Redesigning a minibinder against a bacterial four helix bundle protein

The starting design was a 69-residue helical minibinder that laid its second and third helices against the target, a bacterial four helix bundle protein.

Target sequence: MGETPKTALLHQIRRSSRSVCANLAEAWRKRRYEAAFVAKLNDCEAEAAETQTWIEFSVKCGYLNVEIGRELYGTYNQILSGLVNMINHSESWLMKH

Starting design: NKIKEVIEKVEELAEKGDISGALELPPLYLAEIDEDEEEDFEEVVKKLASILKFIWKVVFGVKEELEKQ

Here is the predicted structure of the unmutated complex.
Amino acid sequence: MGETPKTALLHQIRRSSRSVCANLAEAWRKRRYEAAFVAKLNDCEAEAAETQTWIEFSVKCGYLNVEIGRELYGTYNQILSGLVNMINHSESWLMKH
Amino acid sequence: NKIKEVIEKVEELAEKGDISGALELPPLYLAEIDEDEEEDFEEVVKKLASILKFIWKVVFGVKEELEKQ
């Protein structure tokens, strides 16, 4: 195994960050069906929270400056807030048949 | 500058009303970024943060536009 803990953590941040964006794009295409739309937004929310966890680990391990980590964590809080708002108002986002 | 290019393309698509295209572009760009290991941990994460901050600004813009309807 050639992967270090630091490299593994960075790969997780890349994967989860990309997943936030991808899941949002998928949710947008599922607006015909509320359950599908909300399920995909829930996936997006989970990936955003996972990214925050990796950011916390990165700061604690010394891989990431605390000020940068705080800024990044806050960015994902804004993403989470927006996602919650979309879920709470999911009916208004739907495409009607 | 690659980041700036992606941002401009996303804005262009969103302004044309192609919201699906605007949201799909950043994940494709992130998947294509060559993550050569010469960059350190902090620099990679800063780059990701820059892209994500912008994507989130687009999401707020999309949300605001729909609420006006």

The binder's third helix supplied most of the interface, running from Phe41, nestled among target Leu9, Leu10, Ile13 and Tyr63, to Val62 and Lys63, beside target Trp28 and Trp93. The second helix added nonpolar contacts and salt bridges, from Glu24 to target Arg29 and from Glu35 to target Arg14.

Every structure and outcome here was computed, and none was measured in a lab. Each mutant was made from the best binder so far, the parent sequence, and compared with it.

1. After Glu24→Lys, Glu35→Asp and Phe41→Met, the binder showed a predicted loss in affinity. The mutant could not be placed reliably on the target. Lys24 put a positive charge where glutamate had paired with target Arg29, Asp35 shortened the partner of target Arg14, and Met41 removed a well-surrounded ring. Any of these could have contributed.

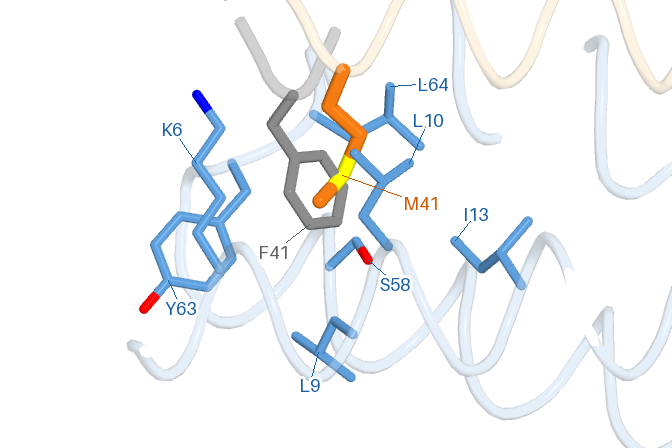
Phe41→Met near target Leu9, Leu10, Ile13 and Tyr63, with the old side chain in gray, the new one in orange and target residues in blue. Only one of the repeated predictions is pictured each time, with dashes for its possible hydrogen bonds; the text counts only contacts that most of the models share.

2. Binding-wise, the Glu42→Met mutant was predicted to be severely impaired. Glutamate had rested against target Leu64 and Ile68, and with methionine no trustworthy binding mode emerged. Those nonpolar neighbors might have been expected to suit methionine, so the contacts did not explain the result.

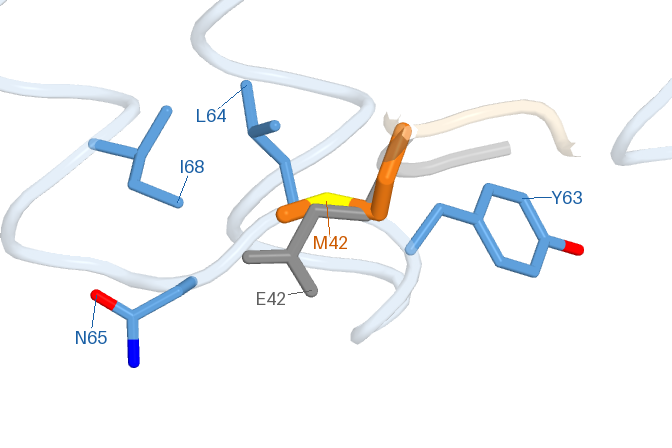
Glu42→Met beside target Leu64 and Ile68.

3. Ala49→Leu made the binder a far looser one in the prediction. Alanine had sat against target Leu72, and the mutant's position on the target was uncertain. The helices probably approached too closely here to admit a larger side chain.

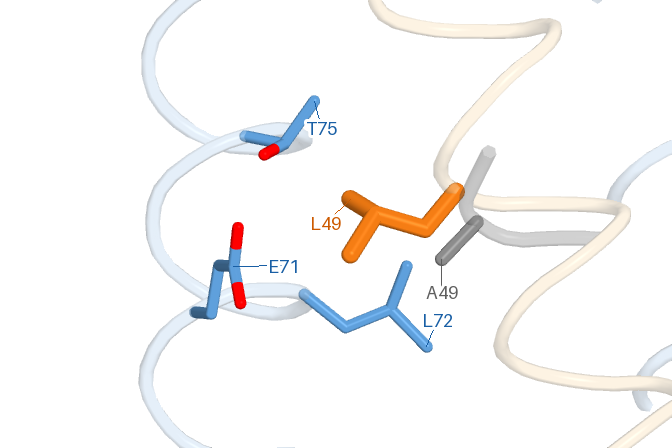
Ala49→Leu beside target Glu71, Leu72 and Thr75.

4. After Leu52→Val and Lys63→Ser, predicted affinity was on a par with the parent sequence. Leu52 had touched target Ser17, Cys21 and Tyr76, whereas valine kept Cys21 and picked up Ile79. Ser63 stayed against target Trp93, as lysine had. Both smaller residues seemed tolerable together, and neither was kept.

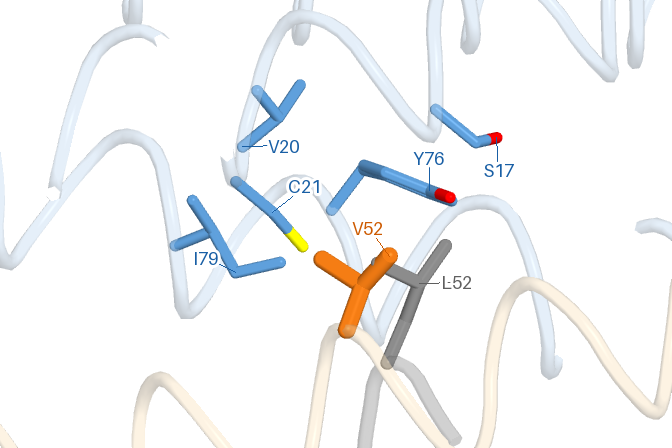
Leu52→Val among target Ser17, Cys21, Tyr76 and Ile79.

5. Binding-wise, the mutant with Glu24→Asp and Val44→His was predicted to be impaired. It settled into no dependable arrangement. Aspartate may have been too short for the salt bridge to target Arg29, or histidine too bulky and polar for valine's place against target Leu10 and Arg14.

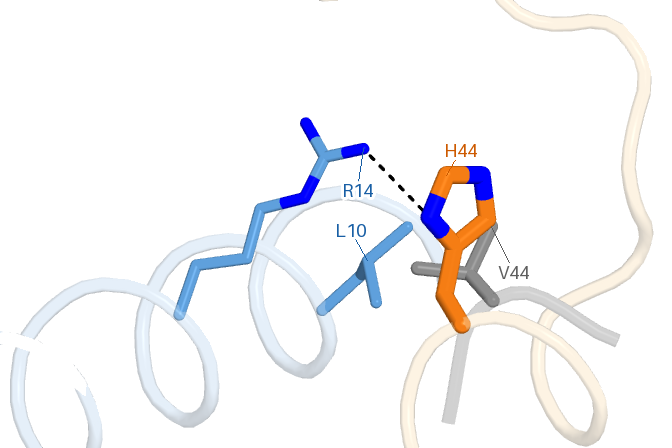
Val44→His beside target Leu10 and Arg14.

6. Val62→Tyr was predicted to make the binder tighter. Both residues lay against target Trp28, but a tyrosine ring plausibly covered more of the broad indole. Next door, binder Lys63 gained a hydrogen bond to the backbone of target Ser92. This mutant became the parent sequence.

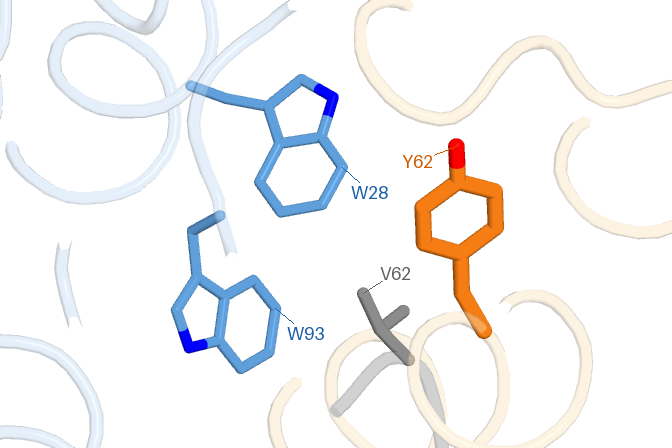
Val62→Tyr near target Trp28 and Trp93.

7. After Leu48→His and Val59→Ile, the binder showed a computed gain in affinity. Leu48 had contacted target Ile13, Arg14 and Ser17. Histidine gave up Ile13, reached Arg18 and hydrogen bonded to Ser17, a sensible match for this polar patch. Ile59 extended valine's contact with target Trp93 to Leu24 and Trp28. Elsewhere, binder Asp34 formed salt bridges with target Arg14 and Arg18, while binder Leu23 left target Leu24. The credit could not be divided, and both mutations were carried forward.

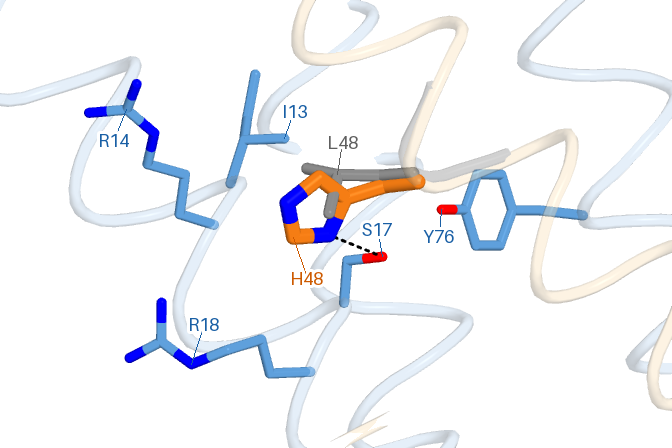
Leu48→His among target Ile13, Arg14, Ser17 and Arg18.

8. Binding-wise, the Lys63→Ile mutant was modelled as impaired. Isoleucine still touched target Trp93 but lost lysine's hydrogen bonds to target Ser92, which probably outweighed new contacts elsewhere. The serine tolerated here earlier had been tested before those bonds appeared.

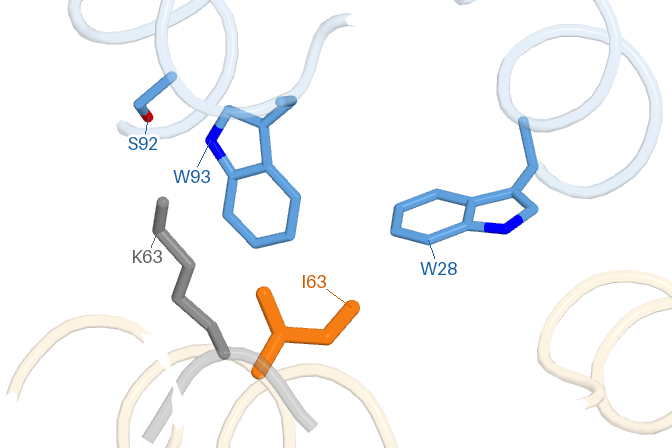
Lys63→Ile near target Ser92 and Trp93.

9. Phe41→Ile left the binder neither tighter nor looser in the prediction. Isoleucine held on to target Leu9, Leu10, Ser58 and Tyr63 but not Lys6, Ile13 or Leu64, and binder Lys46 gained target Leu72. A branched hydrophobic residue apparently filled enough of the pocket. Phenylalanine stayed.

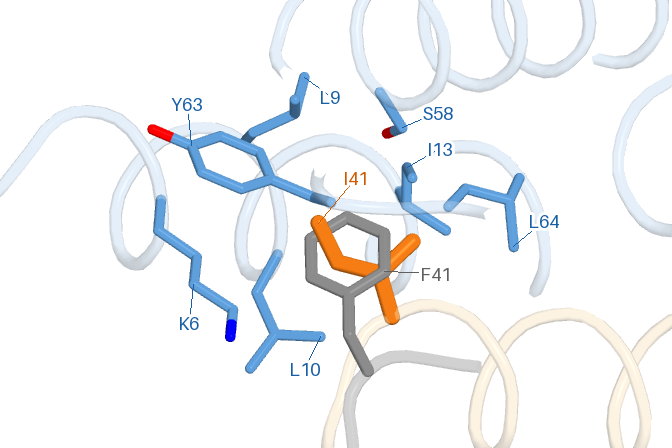
Phe41→Ile among target Leu9, Leu10, Ile13, Ser58 and Tyr63.

10. After Pro27→Leu, the binder's expected affinity roughly matched that of the parent sequence. Leucine retained proline's contacts with target Cys21 and Ala22 and added Arg18, while binder Ile55 slipped off target Cys21. The gains and losses may have canceled, and proline was retained.

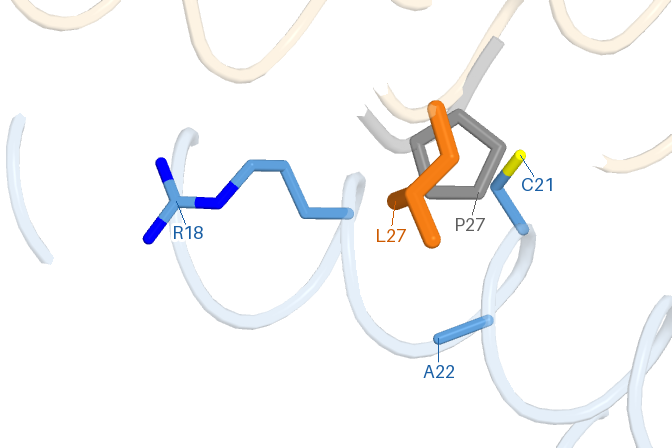
Pro27→Leu beside target Arg18, Cys21 and Ala22.

11. Binding-wise, the Lys63→Tyr mutant was predicted to be weaker. Tyrosine lay against target Ser92 and Trp93 without making lysine's hydrogen bonds, and target Met86 traded its contact with binder Phe60 for one with Trp56. As with isoleucine, nonpolar contact seemed a poor substitute for the polar link.

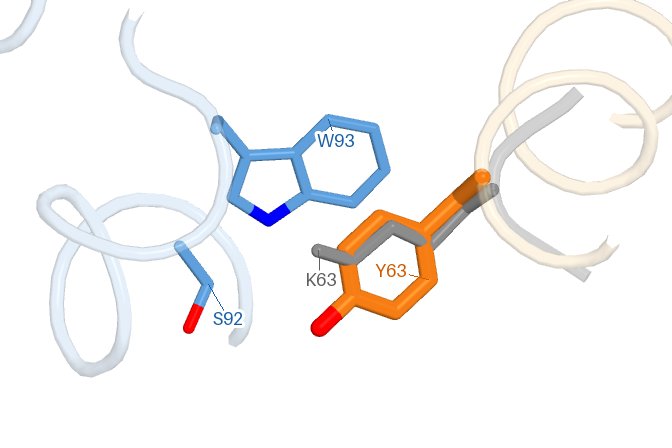
Lys63→Tyr beside target Ser92 and Trp93.

12. Ile19→Asn, Phe41→Leu and Leu52→Thr together made a far looser binder in the prediction. Asn19 lost isoleucine's hold on target Trp28, and Leu41 kept only target Leu10, Ile13 and Ser58. Thr52 touched target Ile79 but let go of Val20, Cys21 and Tyr76. Binder Asp34 also lost its salt bridge to target Arg14. Thinning the hydrophobic contact at several sites at once was the likely cause, though no single mutation could be blamed.

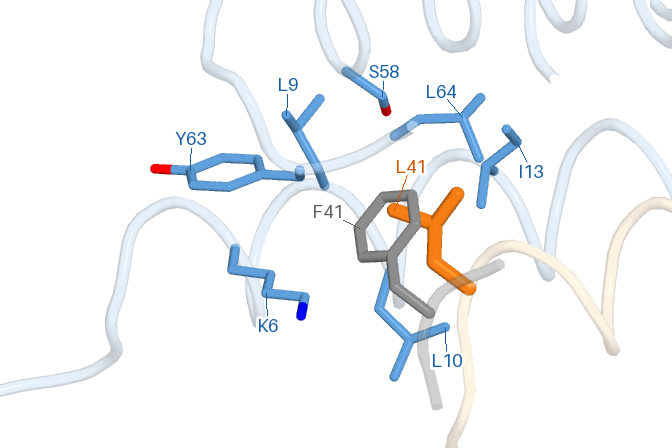
Phe41→Leu among target Leu9, Leu10, Ile13, Ser58 and Tyr63.

13. After Leu48's replacement was changed again, His48→Ala, along with Tyr62→Asp, the binder showed a large predicted loss in affinity. Alanine touched only target Ser17, without the hydrogen bond or the contacts with Arg14 and Arg18. Asp62 made no lasting contact where tyrosine had covered target Trp28, and binder Lys63 lost its bond to the target Ser92 backbone. The result suggested that at least one of the removed rings mattered.

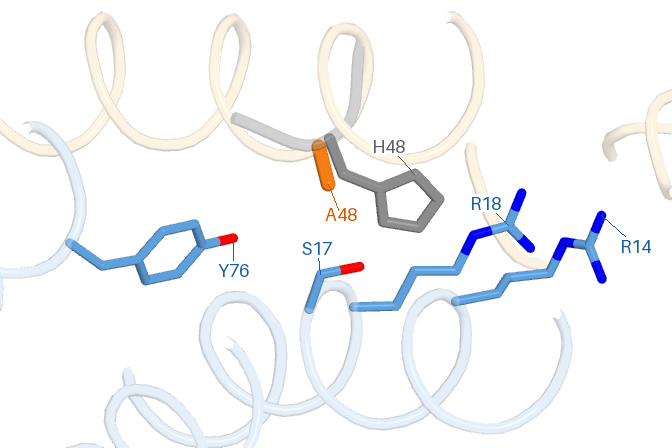
His48→Ala near target Arg14, Ser17 and Arg18.

14. Binding-wise, the Phe60→Tyr mutant was essentially unchanged in the model. Phenylalanine had rested on target Gly82, Met86 and Trp93. Tyrosine kept Trp93 and hydrogen bonded to the Gly82 backbone, but lost Met86, which binder Trp56 picked up. The exchange looked about even, and Phe60 remained.

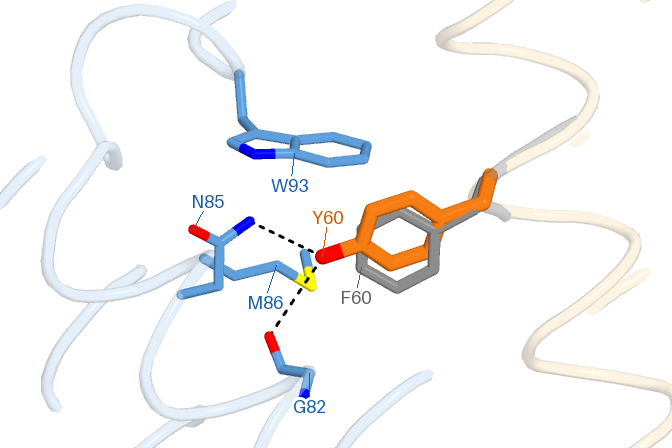
Phe60→Tyr near target Gly82, Met86 and Trp93.

15. Val45→Leu was predicted to tighten binding. Leucine met the same target residues as valine, Ile13, Ile55 and Leu72, so it may have filled that hydrophobic hollow better, and it also favors helices more. Binder Asp36 gained a salt bridge and Glu38 a backbone hydrogen bond, both to target Arg14, while binder Glu42 and Lys46 lost target Leu64 and Ile68, respectively. Leu45 joined the parent sequence.

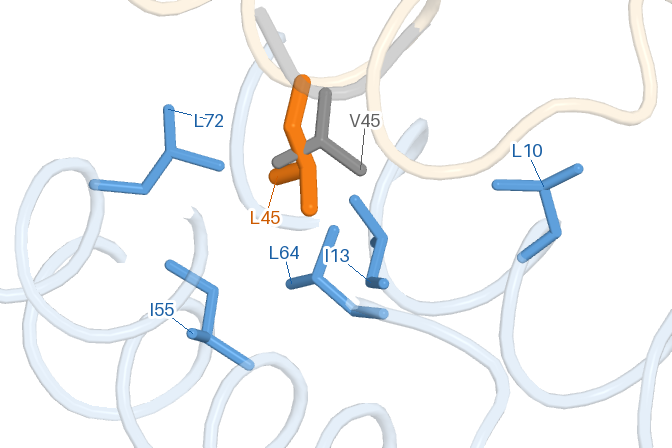
Val45→Leu among target Ile13, Ile55 and Leu72.

16. After Lys2→Leu, Glu38→Ser and Trp56→Tyr, the binder showed a predicted gain in affinity. Position 2 had no persistent target contact before or after, and Ser38 preserved the backbone hydrogen bond to target Arg14. Tyr56 stayed against target Leu24, Ile79 and Gly82, and traded tryptophan's nonpolar contact with Leu83 for hydrogen bonds to the backbone of Ile79 and Leu83. Binder Glu39 also reached target Thr7. The tyrosine offered the most visible explanation, but it was not tested alone, and all the mutations were kept.

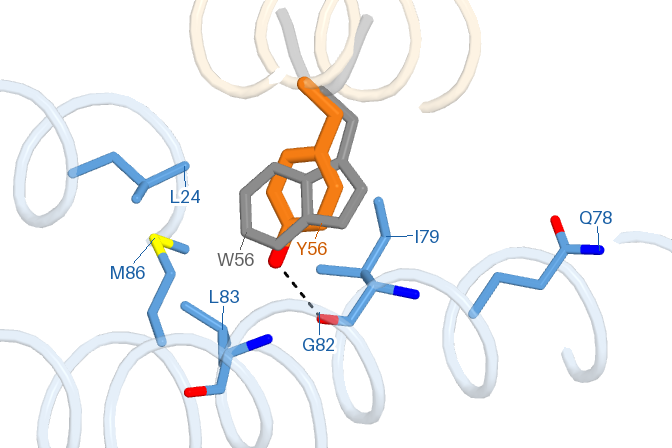
Trp56→Tyr among target Leu24, Ile79, Gly82 and Leu83.

That mutant was the best design overall, with a confidently modelled interface and far better predicted binding than the start. It carried Lys2→Leu, Glu38→Ser, Val45→Leu, Leu48→His, Trp56→Tyr, Val59→Ile and Val62→Tyr.

Final design: NLIKEVIEKVEELAEKGDISGALELPPLYLAEIDEDESEDFEEVLKKHASILKFIYKVIFGYKEELEKQ

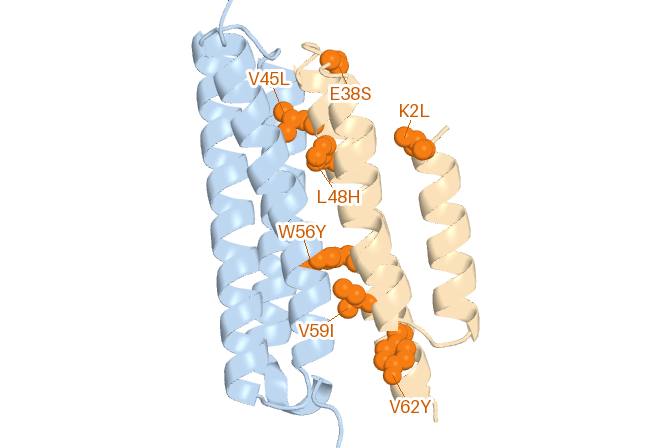
The final complex, with the target in pale blue, the binder in pale orange and the side chains that differ from the start as orange spheres.

For this target, the predictions favor a largely hydrophobic face on the binder's third helix: phenylalanine or isoleucine at 41, leucine at 45, a small residue at 49 and an aliphatic one at 52. Around target Trp28 and Trp93, they favor tyrosine at 62, supported by Ile19, Ile59 and an aromatic residue at 60. The clearest single gains came from larger side chains at 45 and 62.

The predictions also favor polar groups where the target offers partners: His48 for target Ser17 and Tyr56 for the backbone near target Ile79, although both arrived with other mutations. Acidic residues at binder positions 24, 34 and 36 complement target Arg29, Arg14 and Arg18. Lysine is preferred to isoleucine or tyrosine at 63, though its hydrogen bonds to target Ser92 were absent from the final model.

The changes to avoid, going by the predictions, are bulk at 49 and methionine in place of Glu42. Replacing Glu24 or Val44, or putting small polar residues at 19, 52 or 62, also looks risky, though that evidence comes only from combined mutations.